Engineer: This site on the bacterial ribonuclease VapC mixes greasy side chains, exposed backbone and several arginines. How does a 72-residue minibinder satisfy all three?

The target: MSRLLVDTGPLVAWLDRRDQDHARVTAFLTEFRGRLSTTWPVLTEVCHLIPSHLVPRFLRWAAVAVEVHDLPATALADIAARIEKYHDLPMDLADASLVWLADRTGATDILTLDKRDFGVYRLSGGQRFHNVLASA

The starting binder: MSREERAERLFRRVARRAIRQELDYSEAIAAFRREKAAADGDLAEALSEDDFLQRLWLMAFQYDADDEEEEE

Predicted complex (target, then binder):
Amino acid sequence: MSRLLVDTGPLVAWLDRRDQDHARVTAFLTEFRGRLSTTWPVLTEVCHLIPSHLVPRFLRWAAVAVEVHDLPATALADIAARIEKYHDLPMDLADASLVWLADRTGATDILTLDKRDFGVYRLSGGQRFHNVLASA
Amino acid sequence: MSREERAERLFRRVARRAIRQELDYSEAIAAFRREKAAADGDLAEALSEDDFLQRLWLMAFQYDADDEEEEE
């Protein structure tokens, strides 16, 4: 089963026709077949960035259609260490949660509009992320 | 009707039911897996979970959009 990690930027772009990346993200998602996976920090960030009237629709969609991973308290130390490691290329909590999820699942395919940062981040075993939009 | 066409109808039926019944992600997958397990071997071979998931998340977004407000 294919697993795709989903970052904040693509979700915001997908929900907003005026976004410069809307068409590109929509085209990719229409063709993607597999499991969409993300974390609560990503969902929280999306909810802060989209119009408040769209938040219930977004959450209902995610509830049925997305594998949403809790970020357990036992992960906080690892996440703090990752954020500190990348102090020169600041990693926010949503980014760090996706790196944590990649380690947990072994998934390296990511849907992100942040070509630079996810090109630098590494999993614990040294693996690279594959940004499904950067390669197209 | 081809095997692929029968699979497509099943994907959409199960996804629509999951959305209408407000199932969560795990429940929606469980519903699909039950349908696949009950399908004959010919049809079951065409019932890819990856294909089901694509219909599920795409239809779930479109279902809640309700374009009745845009056109008659």

Analyst: Every effect I describe rests on how a predicted interface is rated, so structures and outcomes alike are computed, not measured. Each round edits the baseline, the best binder so far.

Engineer: Take Y25F and L53I. Tyr25, in binder helix 2, lies along target residues Val64 to Glu67 and hydrogen-bonds to Ala63, backbone to backbone. Leu53, in helix 4, touches target Met1, Gly34 and Arg35.

Analyst: A predicted loss. Phe25 keeps those contacts and adds target Arg35, while Ile53 loses Met1, so the isoleucine is the likelier cause.

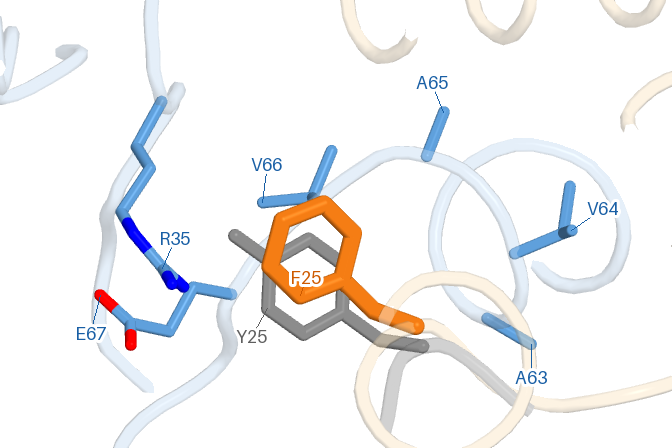
Y25F, with the old side chain gray, the new one orange, and target Arg35 and Ala63 to Glu67 blue. Each close-up shows one of several predicted models, with close polar atoms joined by dashes; the text follows the consensus of the predictions, so the two can differ.

Engineer: What about D50P, D51E, F61N and D64E? Binder Asp50 and Asp51 meet target Arg33, Phe61 rests against target Trp14, Leu15 and Arg57, and Asp64 pairs with target Arg60.

Analyst: The predicted loss is large, with no reliable placement of the binder. Proline may disturb helix 4, and asparagine probably covers the greasy patch poorly.

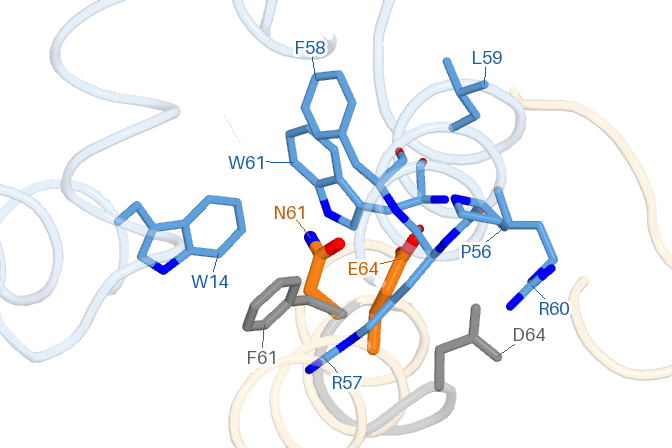
F61N and D64E on the earlier pose, near target Trp14, Arg57 and Arg60.

Engineer: And D50L with L56V? In helix 4, Asp50 sits against target Arg33 and Gly34, and Leu56 against target Val64.

Analyst: Another large predicted loss, without a trustworthy pose. Removing an acid beside arginine could hurt, as could shortening a hydrophobic contact.

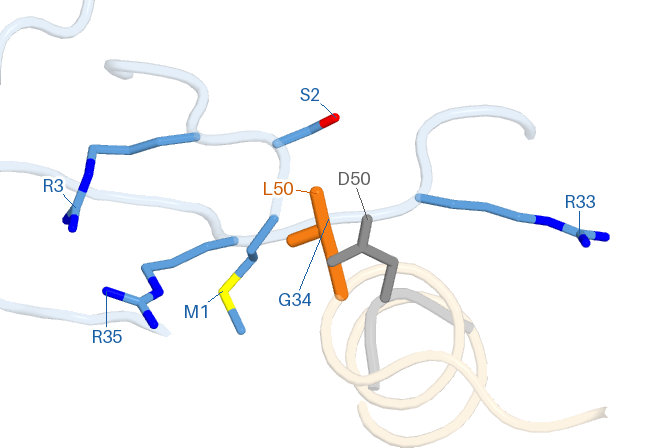
D50L on the earlier pose, beside target Arg33, Gly34 and Arg35.

Engineer: Next, Y25E and W57S. Binder Tyr25 covers the stretch around target Val66, while Trp57, in helix 4, nestles among target Trp14, Leu29, Leu36, Trp61 and Ala65.

Analyst: They bring a large predicted loss and no dependable pose. Replacing both rings probably strips away too much packing.

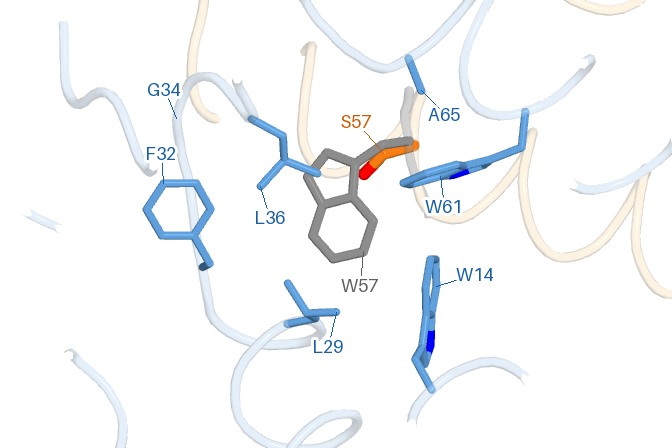
W57S on the earlier pose, among target Trp14, Leu29, Leu36 and Trp61.

Engineer: D24T and A65P are in binder loops. Asp24 grazes target Ala63 and Val64, and binder Ala65 grazes target Arg57.

Analyst: A predicted gain, so both enter the baseline. Thr24 remains peripheral and Pro65 has no lasting contact. Binder Tyr25 now reaches target Arg35, and binder Arg33 no longer crowds that like charge, suggesting an indirect effect.

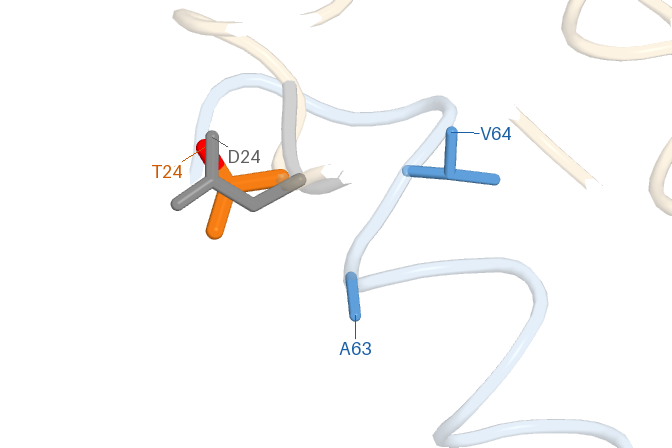
D24T beside target Ala63 and Val64.

Engineer: Now L23M, Q54R, W57R and E69D. Binder Gln54 touches target Arg33 and bonds to the Thr30 backbone, and Trp57 fills its hydrophobic pocket. In the binder's loops, Leu23 skims target Ala63 and Val64, while Glu69 has no stable partner.

Analyst: All four carry forward with a predicted gain. Binder Arg57 hydrogen-bonds to the backbone of target Leu29 and Phe32 while still contacting Leu36 and Trp61. Binder Arg54 keeps the Thr30 bond and adds Phe32 packing. Arginine plausibly suits the pocket by offering a greasy stem and donors for backbone carbonyls, though no edit is isolated.

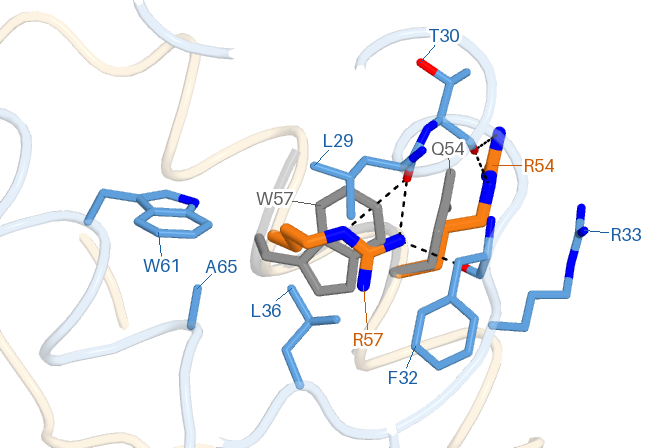
W57R and Q54R with target Leu29, Thr30, Phe32 and Trp61.

Engineer: How do D50Q and R57K fare? Binder Asp50 touches target Arg33 and Gly34, and binder Arg57 holds those backbone bonds.

Analyst: The result is a large predicted loss. Lys57 keeps the same partners, but binder Gln50 and Leu53 both lose target Gly34. The missing acid or lysine's smaller bonding head could be responsible.

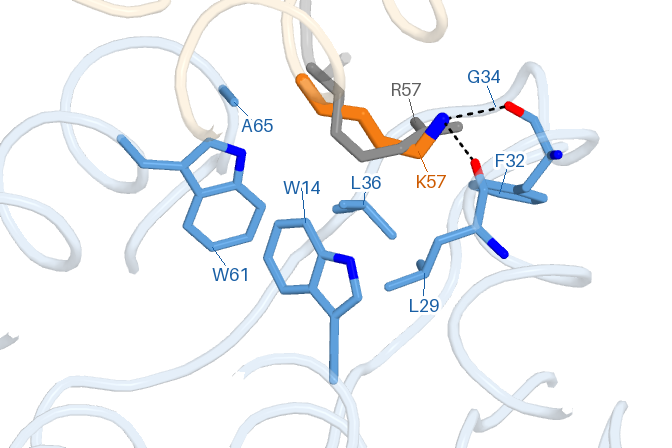
R57K among target Leu29, Phe32, Leu36 and Trp61.

Engineer: Consider A28V and R57E. Ala28, in helix 2, brushes target Val64, and binder Arg57 occupies the pocket.

Analyst: A large predicted loss, leaving the pose uncertain. Glutamate cannot donate hydrogen bonds to carbonyls, which likely contributes.

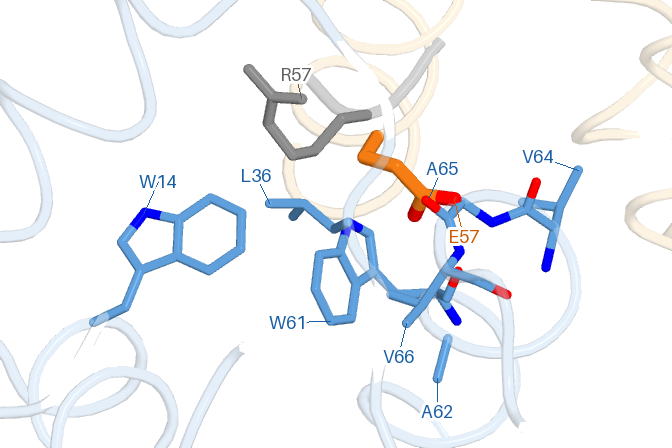
R57E on the earlier pose, near target Trp14, Leu36 and Trp61.

Engineer: What of A60W and P65Q? Ala60, in helix 4, only skims target Trp61, Val64 and Ala65, and binder Pro65 skims target Arg60.

Analyst: This pair also gives a large predicted loss. Trp60 reaches target Leu15, Arg57, Phe58 and Trp61, while Gln65 holds nothing steadily. Binder Arg57 loses its packing against Trp61, so the new ring may crowd the pocket.

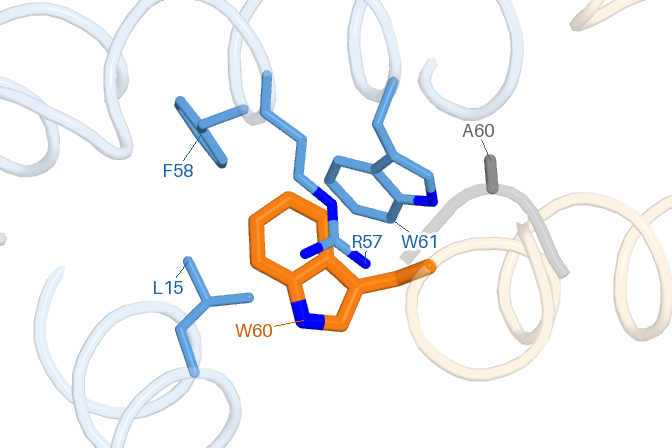
A60W, with the old binder on the new pose, beside target Leu15, Arg57, Phe58 and Trp61.

Engineer: Then M23I, Y25T, R33S and L58M. On the binder, Met23 is peripheral, Tyr25 spans target Arg35 and Val64 to Glu67, Arg33 nears target Arg35, and Leu58 touches target Thr30.

Analyst: A large loss is predicted. Thr25 adds hydrogen bonds to the target backbone at Val64 and Val66 but gives up the ring's packing, probably a poor trade. Ile23 and Met58 keep the old contacts, and Ser33 has none.

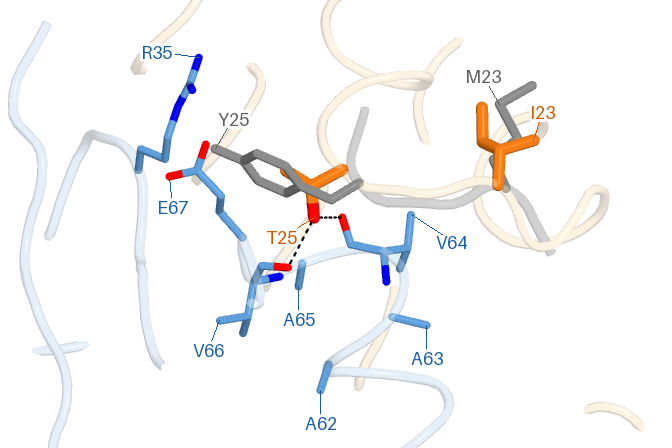
Y25T and M23I near target Arg35 and Ala62 to Glu67.

Engineer: And I29Y with E49W? Ile29, in helix 2, has no regular partner, and Glu49, in helix 4, touches target Met1.

Analyst: Again the predicted loss is large. Neither ring finds a lasting contact, and the binder shifts, parting its Asp50 from target Arg33 and its Leu53 from target Gly34. Added bulk may unseat this end of helix 4.

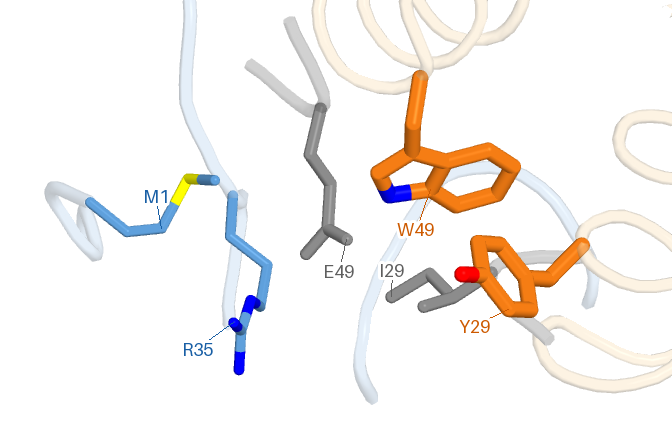
E49W and I29Y with target Met1 and Arg35.

Engineer: Y25K and R57Q replace the binder's ring beside target Val66 and its arginine bonded to target Leu29 and Phe32.

Analyst: That means a large predicted loss, with no convincing pose. Lysine lacks a flat face and glutamine lacks arginine's reach and charge, so either could matter.

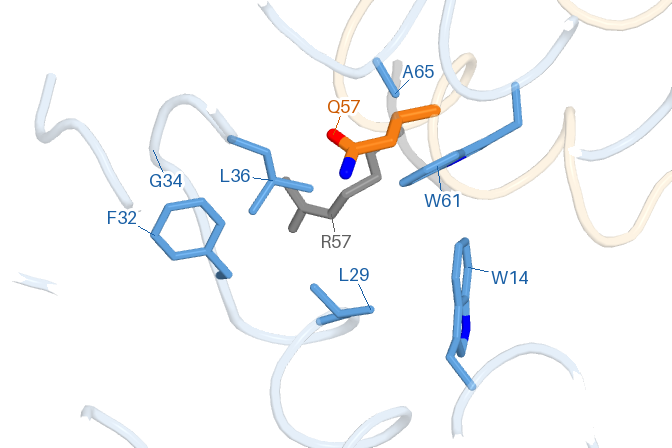
R57Q near target Leu29, Phe32 and Trp61.

Engineer: How about R33E, R54T, A60V and D64K? Binder Arg33 nears target Arg35, and Arg54 engages target Thr30, Phe32 and Arg33. Binder Ala60 and Asp64 make only glancing contacts.

Analyst: They produce a large predicted loss, and the binder cannot be placed reliably. Threonine may be too short to reach Thr30, but four edits blur the cause.

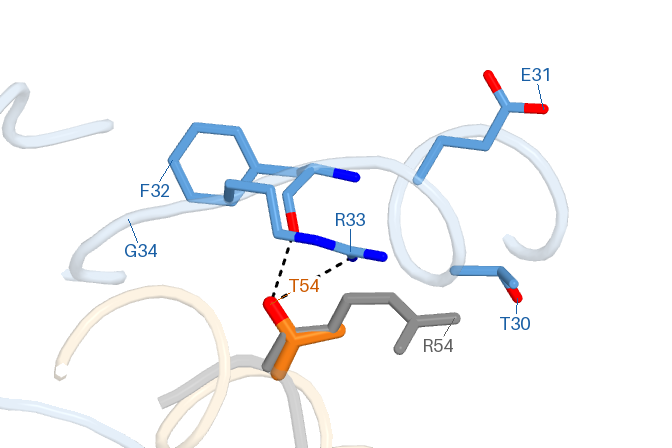
R54T beside target Thr30, Phe32 and Arg33.

Engineer: Next are Y25H and Q62D. Binder Tyr25 still spans target Arg35 and Val64 to Glu67, and Gln62, in helix 4, brushes target Arg57.

Analyst: A predicted gain makes this the baseline. His25 lets go of Arg35 but keeps the other contacts, and Asp62 stays marginal. Binder Glu49 now forms a salt bridge with Arg35, perhaps because the smaller ring leaves room. Binder Arg57 also gains packing on target Ala65, and binder Phe61 on target Arg57.

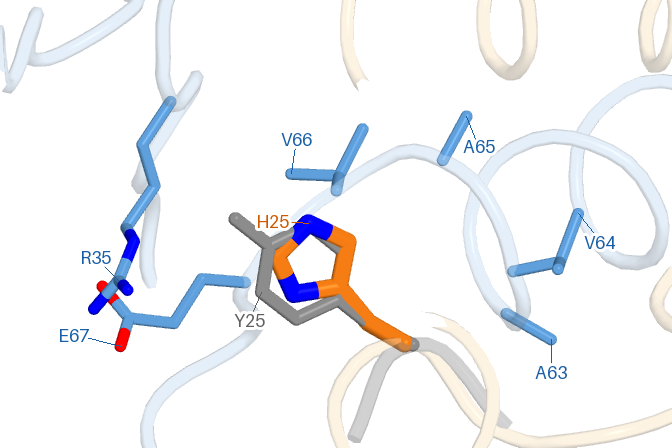
Y25H with target Arg35 and Ala63 to Glu67.

Engineer: What follows from T24S, E49I, D51Q and R57Q? Binder Thr24 is peripheral, Glu49 and Asp51 pair with target Arg35 and Arg33, and binder Arg57 fills the pocket.

Analyst: A large predicted loss, with no credible pose. Removing both salt bridges while shortening the pocket residue probably costs too much.

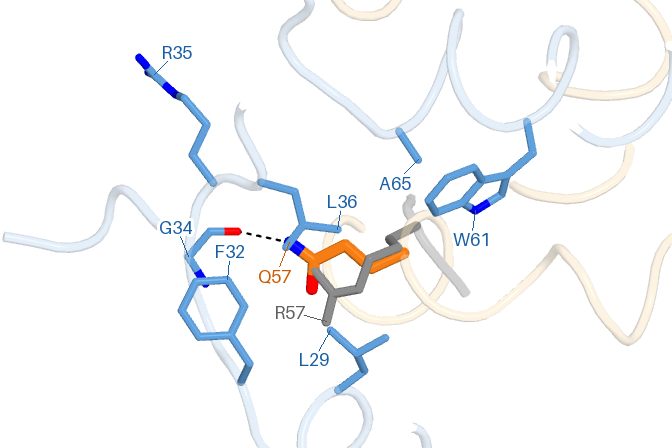
R57Q among target Leu29, Phe32, Leu36 and Trp61.

Engineer: And H25F with D62Q? Binder His25 lies along target Val64 to Glu67, and Asp62 grazes target Arg57.

Analyst: The prediction is essentially unchanged, so the baseline stays. Phe25 keeps those contacts and adds target Arg35, while Gln62 remains marginal. Either ring seems acceptable, which again points to L53I in the first round.

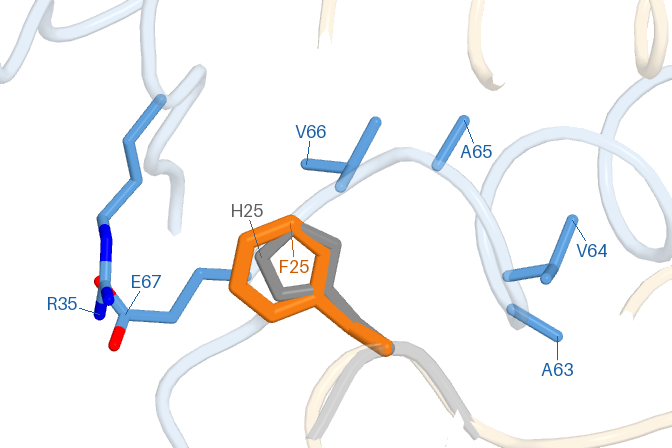
H25F with target Arg35 and Ala63 to Glu67.

Engineer: Which design comes out best?

Analyst: The one carrying L23M, D24T, Y25H, Q54R, W57R, Q62D, A65P and E69D, a large predicted gain over the start, with a confidently modelled interface.

Its sequence: MSREERAERLFRRVARRAIRQEMTHSEAIAAFRREKAAADGDLAEALSEDDFLRRLRLMAFDYDPDDEDEEE

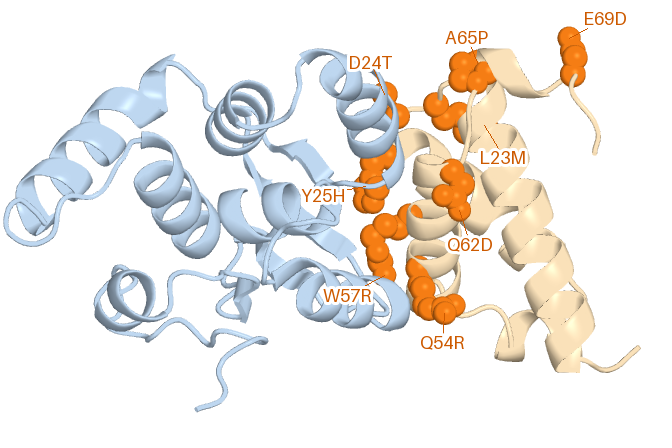
The final complex, with the target pale blue, the binder pale orange and changed side chains as orange spheres.

Engineer: So what does this target want?

Analyst: The predictions favor a ring, histidine or phenylalanine, at binder position 25, along target Val64 to Glu67. In helix 4, they favor arginines at 54 and 57 bonding to target backbone, leucines at 53 and 56 for packing, and Phe61 over target Trp14 and Leu15. Acids at binder positions 49 to 51 complement target Arg33 and Arg35.

Because the edits come in groups, these preferences are inferences. The predictions argue against removing those acids or the rings at 25 and 61, putting tryptophan at 49 or 60, or placing serine, lysine, glutamine or glutamate at 57.